# Notebook: nanobody variants against an HTH hxlR-type domain

The target is the HTH hxlR-type domain-containing protein from Candidatus Bathyarchaeota archaeon.

Target sequence: MLTKKEKSRNIGIFGKSFVIEILEAVSEKPRRFVDLKEHCPNDKTRTDRLRSLKKNGLLKSIIIEVKGQSFIHYAITEKGEKALNLLQQLEAMTQT

Starting nanobody, the first template: QVQLVESGGGLVQAGGSLRLSCTASGRTSGISNMAWFRQAPGKEREFLATVIIRDGSTYYMDSVKGRFTISRDKGKNTVYLQMDSLKPEDTAVYYCTARELGRGGQGYWGQGTQVTVSS

Predicted structure:
Amino acid sequence: MLTKKEKSRNIGIFGKSFVIEILEAVSEKPRRFVDLKEHCPNDKTRTDRLRSLKKNGLLKSIIIEVKGQSFIHYAITEKGEKALNLLQQLEAMTQT
Amino acid sequence: QVQLVESGGGLVQAGGSLRLSCTASGRTSGISNMAWFRQAPGKEREFLATVIIRDGSTYYMDSVKGRFTISRDKGKNTVYLQMDSLKPEDTAVYYCTARELGRGGQGYWGQGTQVTVSS
């Protein structure tokens, strides 16, 4: 008999810092990890955010050739586009 | 609100060319970029190219670089996708997109236009 766990509802990744900034940046074009430094400066945070966004299907990794070499880029998915729309609208419900 | 209207799709033989147009209308002053995506049957949508409005810079996926050119007519809020050396694998629905960044912004998608490349 499996142990019943307590449940809580939260919005998970959507409440974490720099998520909107990363999604906005990749919505313009695919971007490499280093290209996202201006949007999420801390390397460990950026790694965590990108891993979580990808796990939730909001981003995907793609390989793009730059000057004859292949680099991993992060691209927004259709689900990520929808999530960004909701986040931008939710953000507008607060004071600036 | 922004409305995007694509045109220029159709049937073309391999090796041929098409030019897609996308005109943005409405409250367009907040748009940060305009871009083209495509979706082939059974596949996910695929980013192709973008133009960044503030500086006019462009970016292309490798699969289309050298064959496709995105350009912009500043006076008409219109972007174009010139597609040369078309291949059967370019067959897809092509979507124009635009995004407003920041608080209260959103992304906009056109209805899509079919491009079919016959061998």

Residues are numbered sequentially along each chain. Every structure and every outcome below is a structure prediction model's opinion of the interface; none was measured in a laboratory.

## Gly105→Arg with Gly107→Ile

The Gly105→Arg, Gly107→Ile form of the binder is predicted to grip the target far less tightly. Both positions lie in CDR3. In the template, the backbone of Gly105 hydrogen-bonds to the target's Gln89, and the backbone of Gly107 to its Asn85. For the variant, the model finds no placement of either new side chain that it trusts. Two glycines have become large residues, and crowding at 105 is a plausible cause, but the pair cannot say which swap does the harm. The template stays as it was.

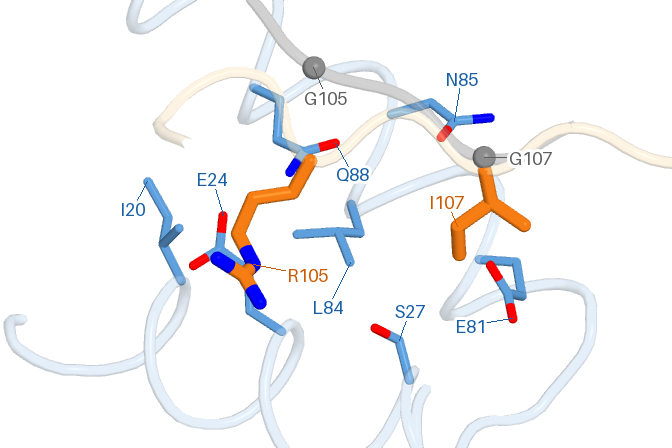
Gly105→Arg and Gly107→Ile laid onto the earlier design's pose, near target residues Glu81, Asn85 and Gln88, with the old side chains gray, the new ones orange and the target blue. Throughout, dashed lines are the polar contacts of just the one model drawn; the text goes by what most predictions agree on, which may be fewer bonds.

## Gly107→Glu

With Gly107→Glu, predicted binding improves. The backbone hydrogen bond from 107 to the target's Asn85 survives, and the new side chain packs against the target's Glu81, even though both carry negative charge. Elsewhere, the binder's Asp62 now packs on Ile64, while Gln106 loses its backbone hydrogen bond to Gln88 and Trp109 its packing on Glu81. With two acids side by side, these contacts do not really explain the gain. Glu107 is carried forward in the new template.

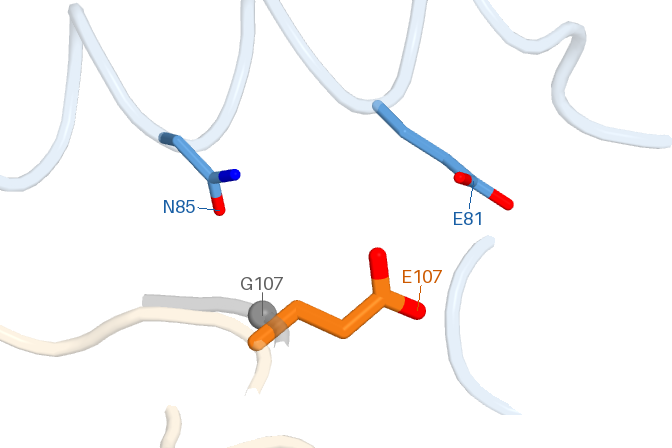
Gly107→Glu beside target residues Glu81 and Asn85.

## Gln106→Gly

Against the target, Gln106→Gly makes for a worse binder, by the model's estimate. Gln106 is in CDR3, its contacts with the target's Asn85, Gln88 and Gln89 only slight. Gly106 makes a backbone hydrogen bond to Gln88, and the binder's Arg99 picks up a hydrogen bond to Ser27 and packs on it. In exchange, Glu107 loses its backbone hydrogen bond to Asn85. Glycine also makes the loop more flexible, which may be part of the cost. The template keeps Gln106.

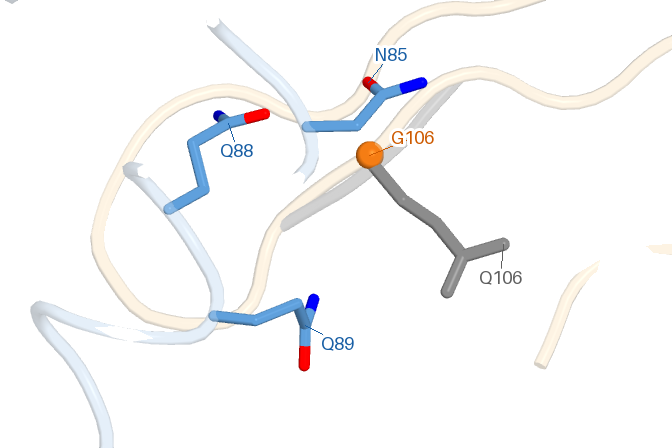
Gln106→Gly near target residues Asn85, Gln88 and Gln89.

## Arg99→Tyr

The Arg99→Tyr form of the binder is predicted to grip the target far less tightly. In the template, Arg99 of CDR3 packs on the target's Leu84 and hydrogen-bonds to Asn85 and Gln88, all on one helix. Tyr99 gets no dependable placement. Tyrosine is aromatic, but it has one hydroxyl where arginine has a charged group able to make several polar contacts at once, a likely reason for the drop. Arg99 remains in the template.

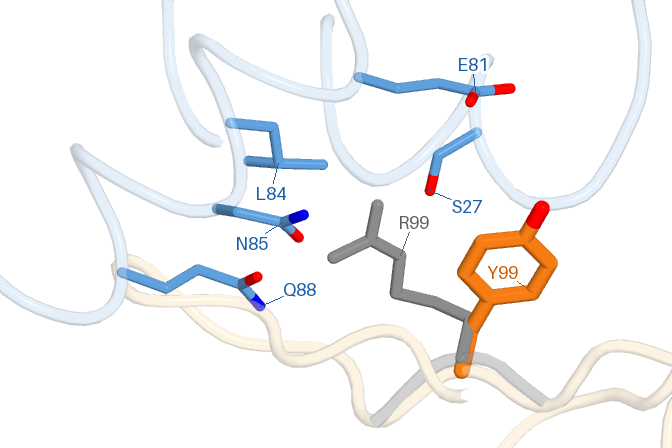
Arg99→Tyr laid onto the earlier design's pose, near target residues Glu81, Leu84, Asn85 and Gln88.

## Glu100→Ala with Glu107→Arg

With Glu100→Ala and Glu107→Arg, predicted binding improves. Ala100 keeps the backbone hydrogen bond to the target's Gln88 that Glu100 had. At 107, like charges facing each other give way to a salt bridge with Glu81; the Arg107 side chain also hydrogen-bonds to the backbone of Ser27, and the backbone bond to Asn85 persists. Around the edge, Arg45 stops packing on Glu78 and Tyr59 on Ile64, while Met61 trades Ile62 for Pro30. The new attraction to Glu81 may help, as may losing the negative charge at 100, but the pair does not separate them. Both swaps enter the template.

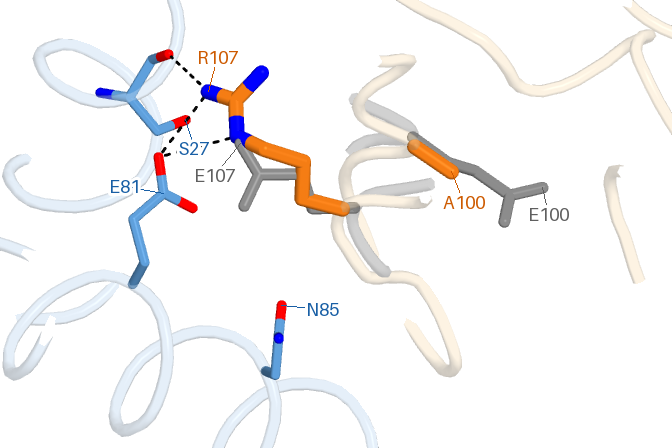
Glu107→Arg and Glu100→Ala, with target residues Ser27, Glu81 and Asn85.

## Arg99→Lys

Against the target, Arg99→Lys makes for a much worse binder in the model's view. Arg99 now forms a salt bridge with the target's Glu81, packs on Leu84 and hydrogen-bonds to Asn85 and Gln88. Lysine preserves the positive charge, yet the model cannot place it with any assurance. Charge alone therefore seems not to be enough: lysine's single amine is probably a poor stand-in for arginine's broader group, which can serve several partners. The template is unchanged.

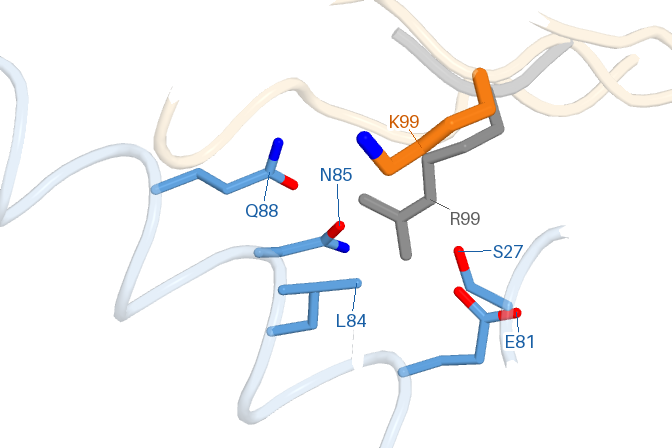
Arg99→Lys laid onto the earlier design's pose, near target residues Glu81, Leu84, Asn85 and Gln88.

## Leu101→Lys with Arg107→Lys

The Leu101→Lys, Arg107→Lys form of the binder is predicted to grip the target far less tightly. Leu101 in CDR3 packs on the target's Glu24 and Glu28; Lys101 still packs on Glu24 and adds a salt bridge with Glu28. Lys107 retains the salt bridge with Glu81 but not the side-chain hydrogen bond to the backbone of Ser27. Farther along the loop, Gly102 loses its bond to Gln88, and Arg103 its bonds to the backbone of Glu91 and Thr94, though it gains packing on Gln95. Those losses may outweigh the new salt bridge; which swap causes them is unclear. Neither is kept.

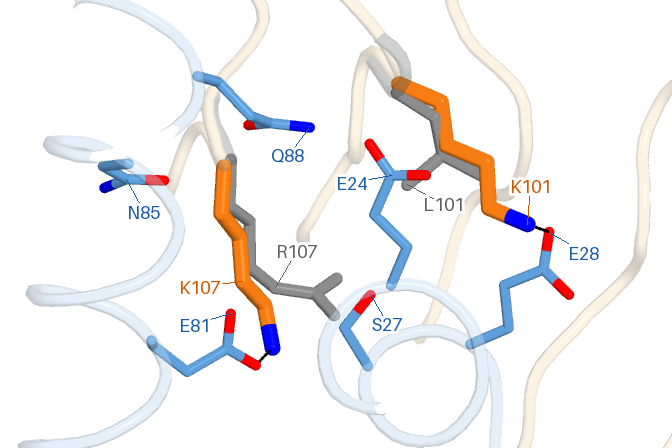
Arg107→Lys and Leu101→Lys, with target residues Glu24, Glu28, Glu81 and Asn85.

## Gly102→Arg

With Gly102→Arg, predicted binding holds steady. The backbone of Gly102 hydrogen-bonds to the target's Glu24 and Gln88; Arg102 keeps only the bond to Gln88, and its long side chain adds no listed contact. Meanwhile the binder's Lys65 gains a hydrogen bond to the backbone of Glu65, and Met61 stops packing on Pro30. These small gains and losses may roughly cancel. With nothing gained overall, the template retains Gly102.

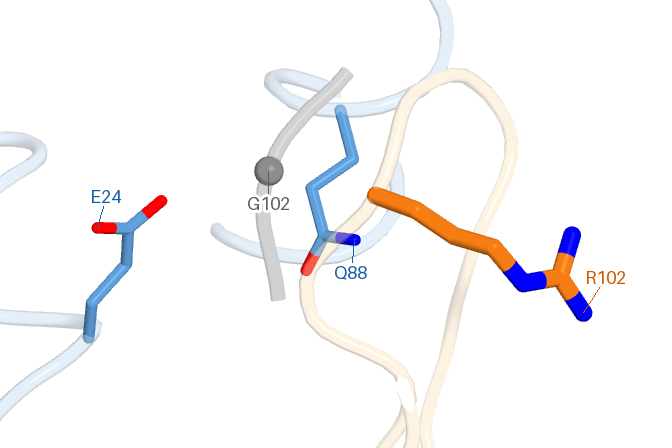
Gly102→Arg near target residues Glu24 and Gln88.

## Gly30→Ser with Leu101→Pro

Against the target, Gly30→Ser with Leu101→Pro makes for a much worse binder, as modelled. Gly30, in CDR1, has no lasting contact with the target, whereas Leu101 packs on Glu24 and Glu28. Neither replacement is placed reliably. Proline restricts the backbone and could disturb a loop that relies on backbone hydrogen bonds, so Leu101→Pro is the likelier culprit, but the two swaps were never tried apart. The template stands.

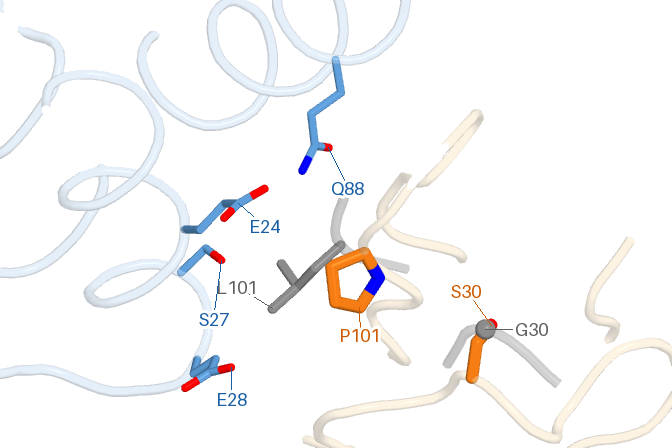
Leu101→Pro and Gly30→Ser, with target residues Glu24, Ser27, Glu28 and Gln88.

## Ser32→Trp with Gly104→Leu

The Ser32→Trp, Gly104→Leu form of the binder is predicted to grip the target far less tightly. Ser32, in CDR1, has only a glancing contact with the target's Glu28. Gly104, in CDR3, is more involved: it shares a backbone-to-backbone hydrogen bond with Gln88 and makes another backbone bond to Gln89. The model places neither Trp32 nor Leu104 with conviction. Both swaps add a great deal of bulk, which may keep the loops from settling close to the helix, but the blame cannot be divided. Both are dropped.

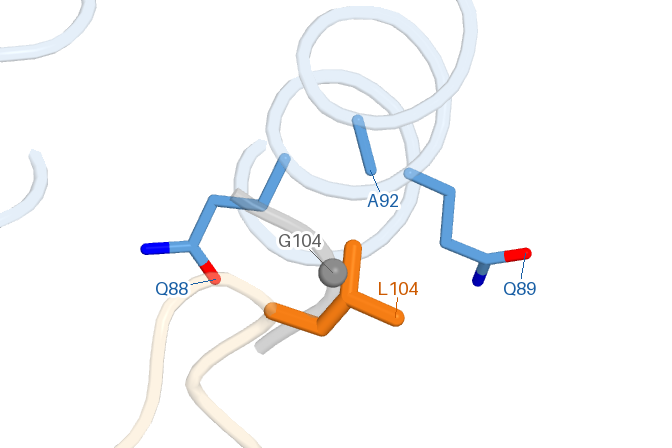
Gly104→Leu near target residues Gln88, Gln89 and Ala92.

## Ala100→Asp

With Ala100→Asp, predicted binding weakens greatly. In the template, Ala100 touches the target through a backbone hydrogen bond to Gln88. Asp100 has no trustworthy position. A negative charge may be unwelcome near a surface rich in glutamates, though the starting design carried Glu100, so an acid is not ruled out here in every setting. Ala100 stays in the template.

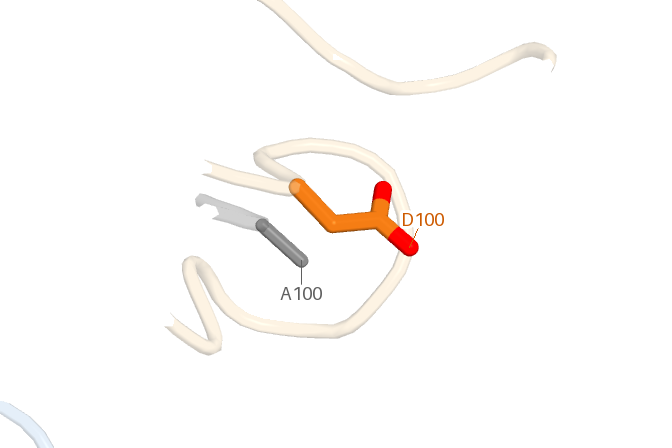
Ala100→Asp in CDR3, with no target residue close enough to be drawn.

## Asn33→Ile with Arg103→Leu

Against the target, Asn33→Ile with Arg103→Leu makes for a much worse binder, the model expects. Asn33, in CDR1, packs on the target's Glu28. Arg103, in CDR3, packs on Glu91 and Ala92, and its side chain hydrogen-bonds to Thr94 and to the backbone of both Glu91 and Thr94. No firm placement emerges for Ile33 or Leu103. Both new side chains are nonpolar and cannot form hydrogen bonds, a probable handicap at 103, though the variant tests the two together. The template keeps Asn33 and Arg103.

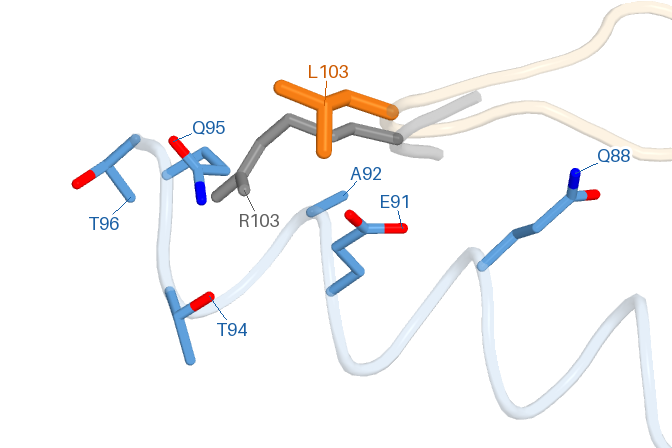
Arg103→Leu near target residues Glu91, Ala92, Thr94 and Gln95.

## Arg103→Asn

The Arg103→Asn form of the binder is predicted to grip the target less tightly. Asparagine is polar, but here it only packs on the target's Ala92; every hydrogen bond Arg103 made to Glu91 and Thr94 is gone. Ala100 also loses its backbone bond to Gln88, Gly102 its bond to Glu24, and Met61 its packing on Pro30. The shorter, uncharged side chain probably cannot cover the same ground. Arg103 remains.

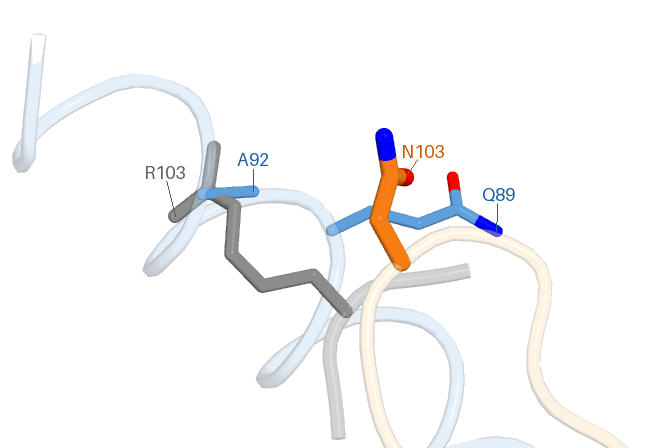
Arg103→Asn, with the old binder laid onto the new pose, near target residues Gln89 and Ala92.

## Gly104→Val

With Gly104→Val, predicted binding weakens greatly. This swap tests position 104 by itself. Val104 holds no steady contact with the target, so the backbone bonds to Gln88 and Gln89 both disappear. Arg99 and Ala100 lose their hydrogen bonds to Gln88 too, and Met61 leaves Pro30, while Asp62 packs against the like-charged Glu65. A branched side chain probably takes up space that the close backbone pairing needs. Gly104 stays.

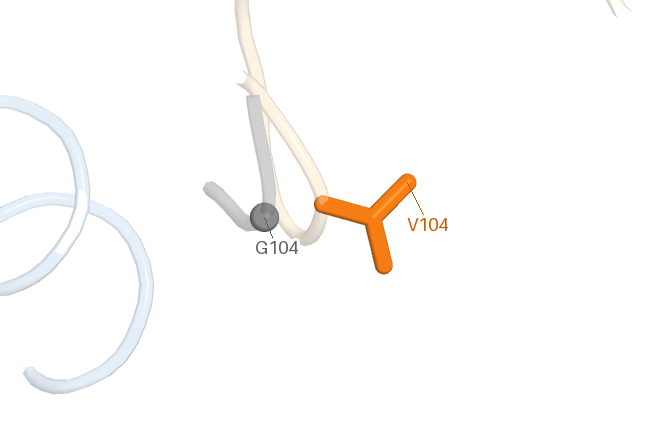
Gly104→Val, with the old binder laid onto the new pose and no target residue close enough to be drawn.

## Ala100→Gln

Against the target, Ala100→Gln makes for an unchanged binder, by prediction. Gln100 keeps the backbone hydrogen bond to the target's Gln88, and its side chain adds no listed contact. The one other difference is the binder's Asp62 coming close to the like-charged Glu65. A longer side chain without charge appears to be tolerated here because the backbone does the work. The template keeps Ala100.

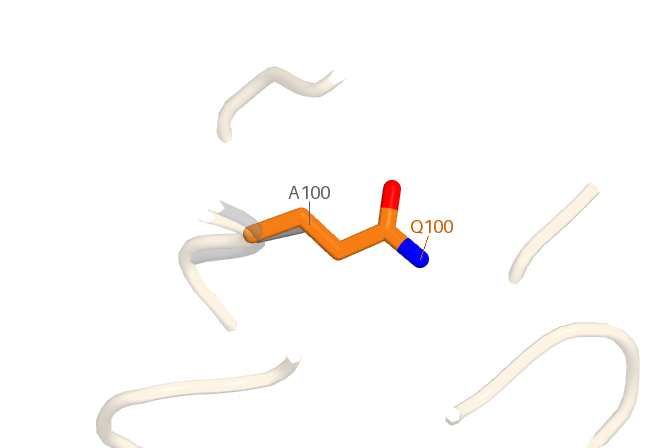
Ala100→Gln in CDR3, with no target residue close enough to be drawn.

## Tyr59→Phe

The Tyr59→Phe form of the binder is predicted to grip the target more tightly. Tyr59, in CDR2, packs on the target's Lys29 and Pro30; Phe59 packs on both and also on Ile64 and His73. Nearby, Met61 packs on Ile62 instead of Pro30, Asp62 packs on Ile64, and Lys65 hydrogen-bonds to the backbone of Glu65. Ala100 loses its bond to Gln88, and Arg103 its bond to the backbone of Thr94. Losing the hydroxyl leaves a fully nonpolar ring, which likely suits this greasier patch. Phe59 joins the template.

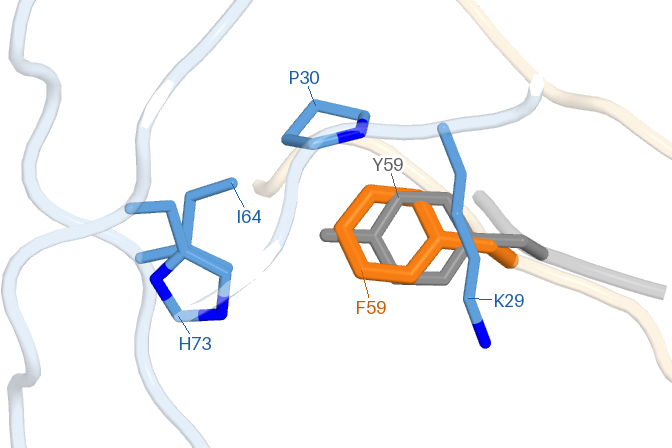
Tyr59→Phe among target residues Lys29, Pro30, Ile64 and His73.

## Gly105→Thr

With Gly105→Thr, predicted binding weakens. On paper the contacts look richer: the backbone bond to the target's Gln89 remains, and the threonine side chain adds a hydrogen bond to Gln88. The contacts alone therefore do not account for the loss. Added bulk where the loop runs close to the helix is one possible reason. Gly105 is retained.

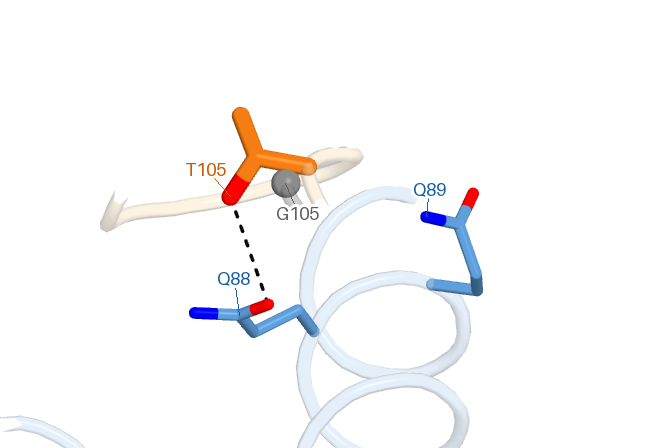
Gly105→Thr near target residues Gln88 and Gln89.

## Arg107→Gly

Against the target, Arg107→Gly makes for an unchanged binder in the model's judgment. Gly107 gives up the salt bridge with the target's Glu81 and the side-chain bond to Ser27, keeping the backbone bond to Asn85. Arg99 loses its salt bridge with Glu81, Leu101 its packing on Glu28, and Gly102 its bond to Gln88. Yet Ala100 and Gln106 gain backbone bonds to Gln88, and Arg45 packs on Glu78. These gains may offset the losses. The template keeps Arg107.

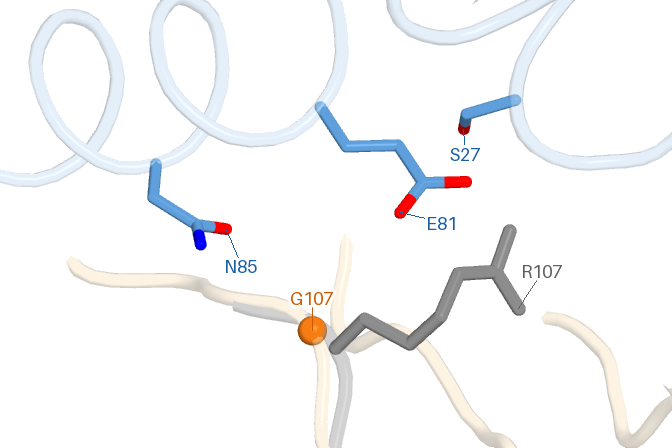
Arg107→Gly near target residues Ser27, Glu81 and Asn85.

## Gly105→Asp with Arg107→Lys

The Gly105→Asp, Arg107→Lys form of the binder is predicted to grip the target far less tightly. Asp105 loses the backbone bond to the target's Gln89 and only skims Asn85 and Gln88. Lys107 keeps its salt bridge with Glu81 but drops the bonds to Ser27 and Asn85. Arg99 gains Ser27 and loses Asn85, and Arg54 loses its salt bridge with Glu28. Replacing glycine at 105 with a larger, charged residue may be the main fault, but the pair leaves that open. Neither swap is adopted.

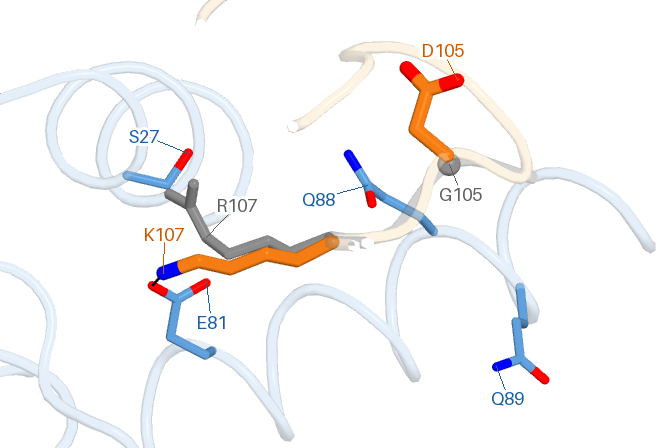
Arg107→Lys and Gly105→Asp, with target residues Ser27, Glu81, Gln88 and Gln89.

## The final design

The best design is the template with Phe59, Ala100 and Arg107, predicted to bind far better than the starting nanobody.

Final sequence: QVQLVESGGGLVQAGGSLRLSCTASGRTSGISNMAWFRQAPGKEREFLATVIIRDGSTFYMDSVKGRFTISRDKGKNTVYLQMDSLKPEDTAVYYCTARALGRGGQRYWGQGTQVTVSS

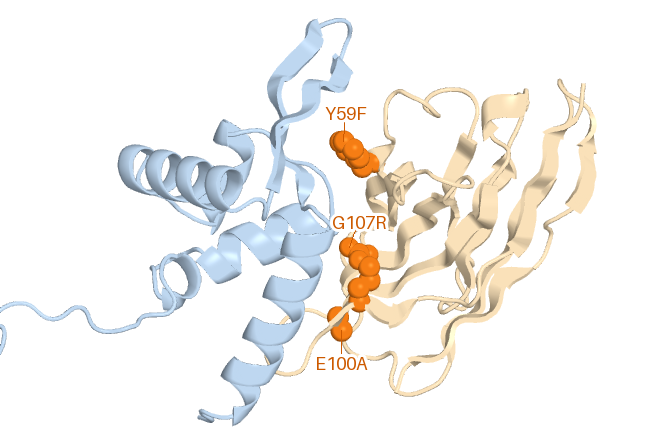
The whole final complex, with the target pale blue, the binder pale orange and the side chains that differ from the start shown as orange spheres.

## What this target wants from a binder

The predictions favor a CDR3 that lies close against the target's helix from Glu81 to Ala92, held by two arginines and a glycine-rich turn. Position 99 wants arginine: neither an aromatic ring nor lysine's charge replaces it beside Glu81, Leu84, Asn85 and Gln88. Position 103 also favors arginine, whose long polar side chain reaches Glu91 and its surroundings; asparagine falls short, and leucine fails in a pair.

Glycine is the safest choice at 104 and 105, where the backbone meets Gln88 and Gln89. Every larger residue tried there comes out worse, although some were tested only in pairs. Position 102 is more forgiving, since arginine does no predicted harm. Position 100 accepts small or neutral side chains, while aspartate is best avoided. Gln106 is worth keeping over glycine.

Position 107 is harder to read. Glutamate improves on glycine early, and arginine arrives in a helpful pair, yet returning to glycine later costs nothing noticeable. A salt bridge with Glu81 is reasonable there but not clearly essential. Leu101 is best left alone, though both of its replacements were tested alongside other swaps.

Away from CDR3, position 59 favors a flat, nonpolar ring against Lys29, Pro30, Ile64 and His73, with phenylalanine preferred over tyrosine. The broader caution is that an added contact, such as the hydrogen bond from Thr105 or the salt bridge from Lys101, does not ensure a better predicted binder if the close fit of the loop suffers.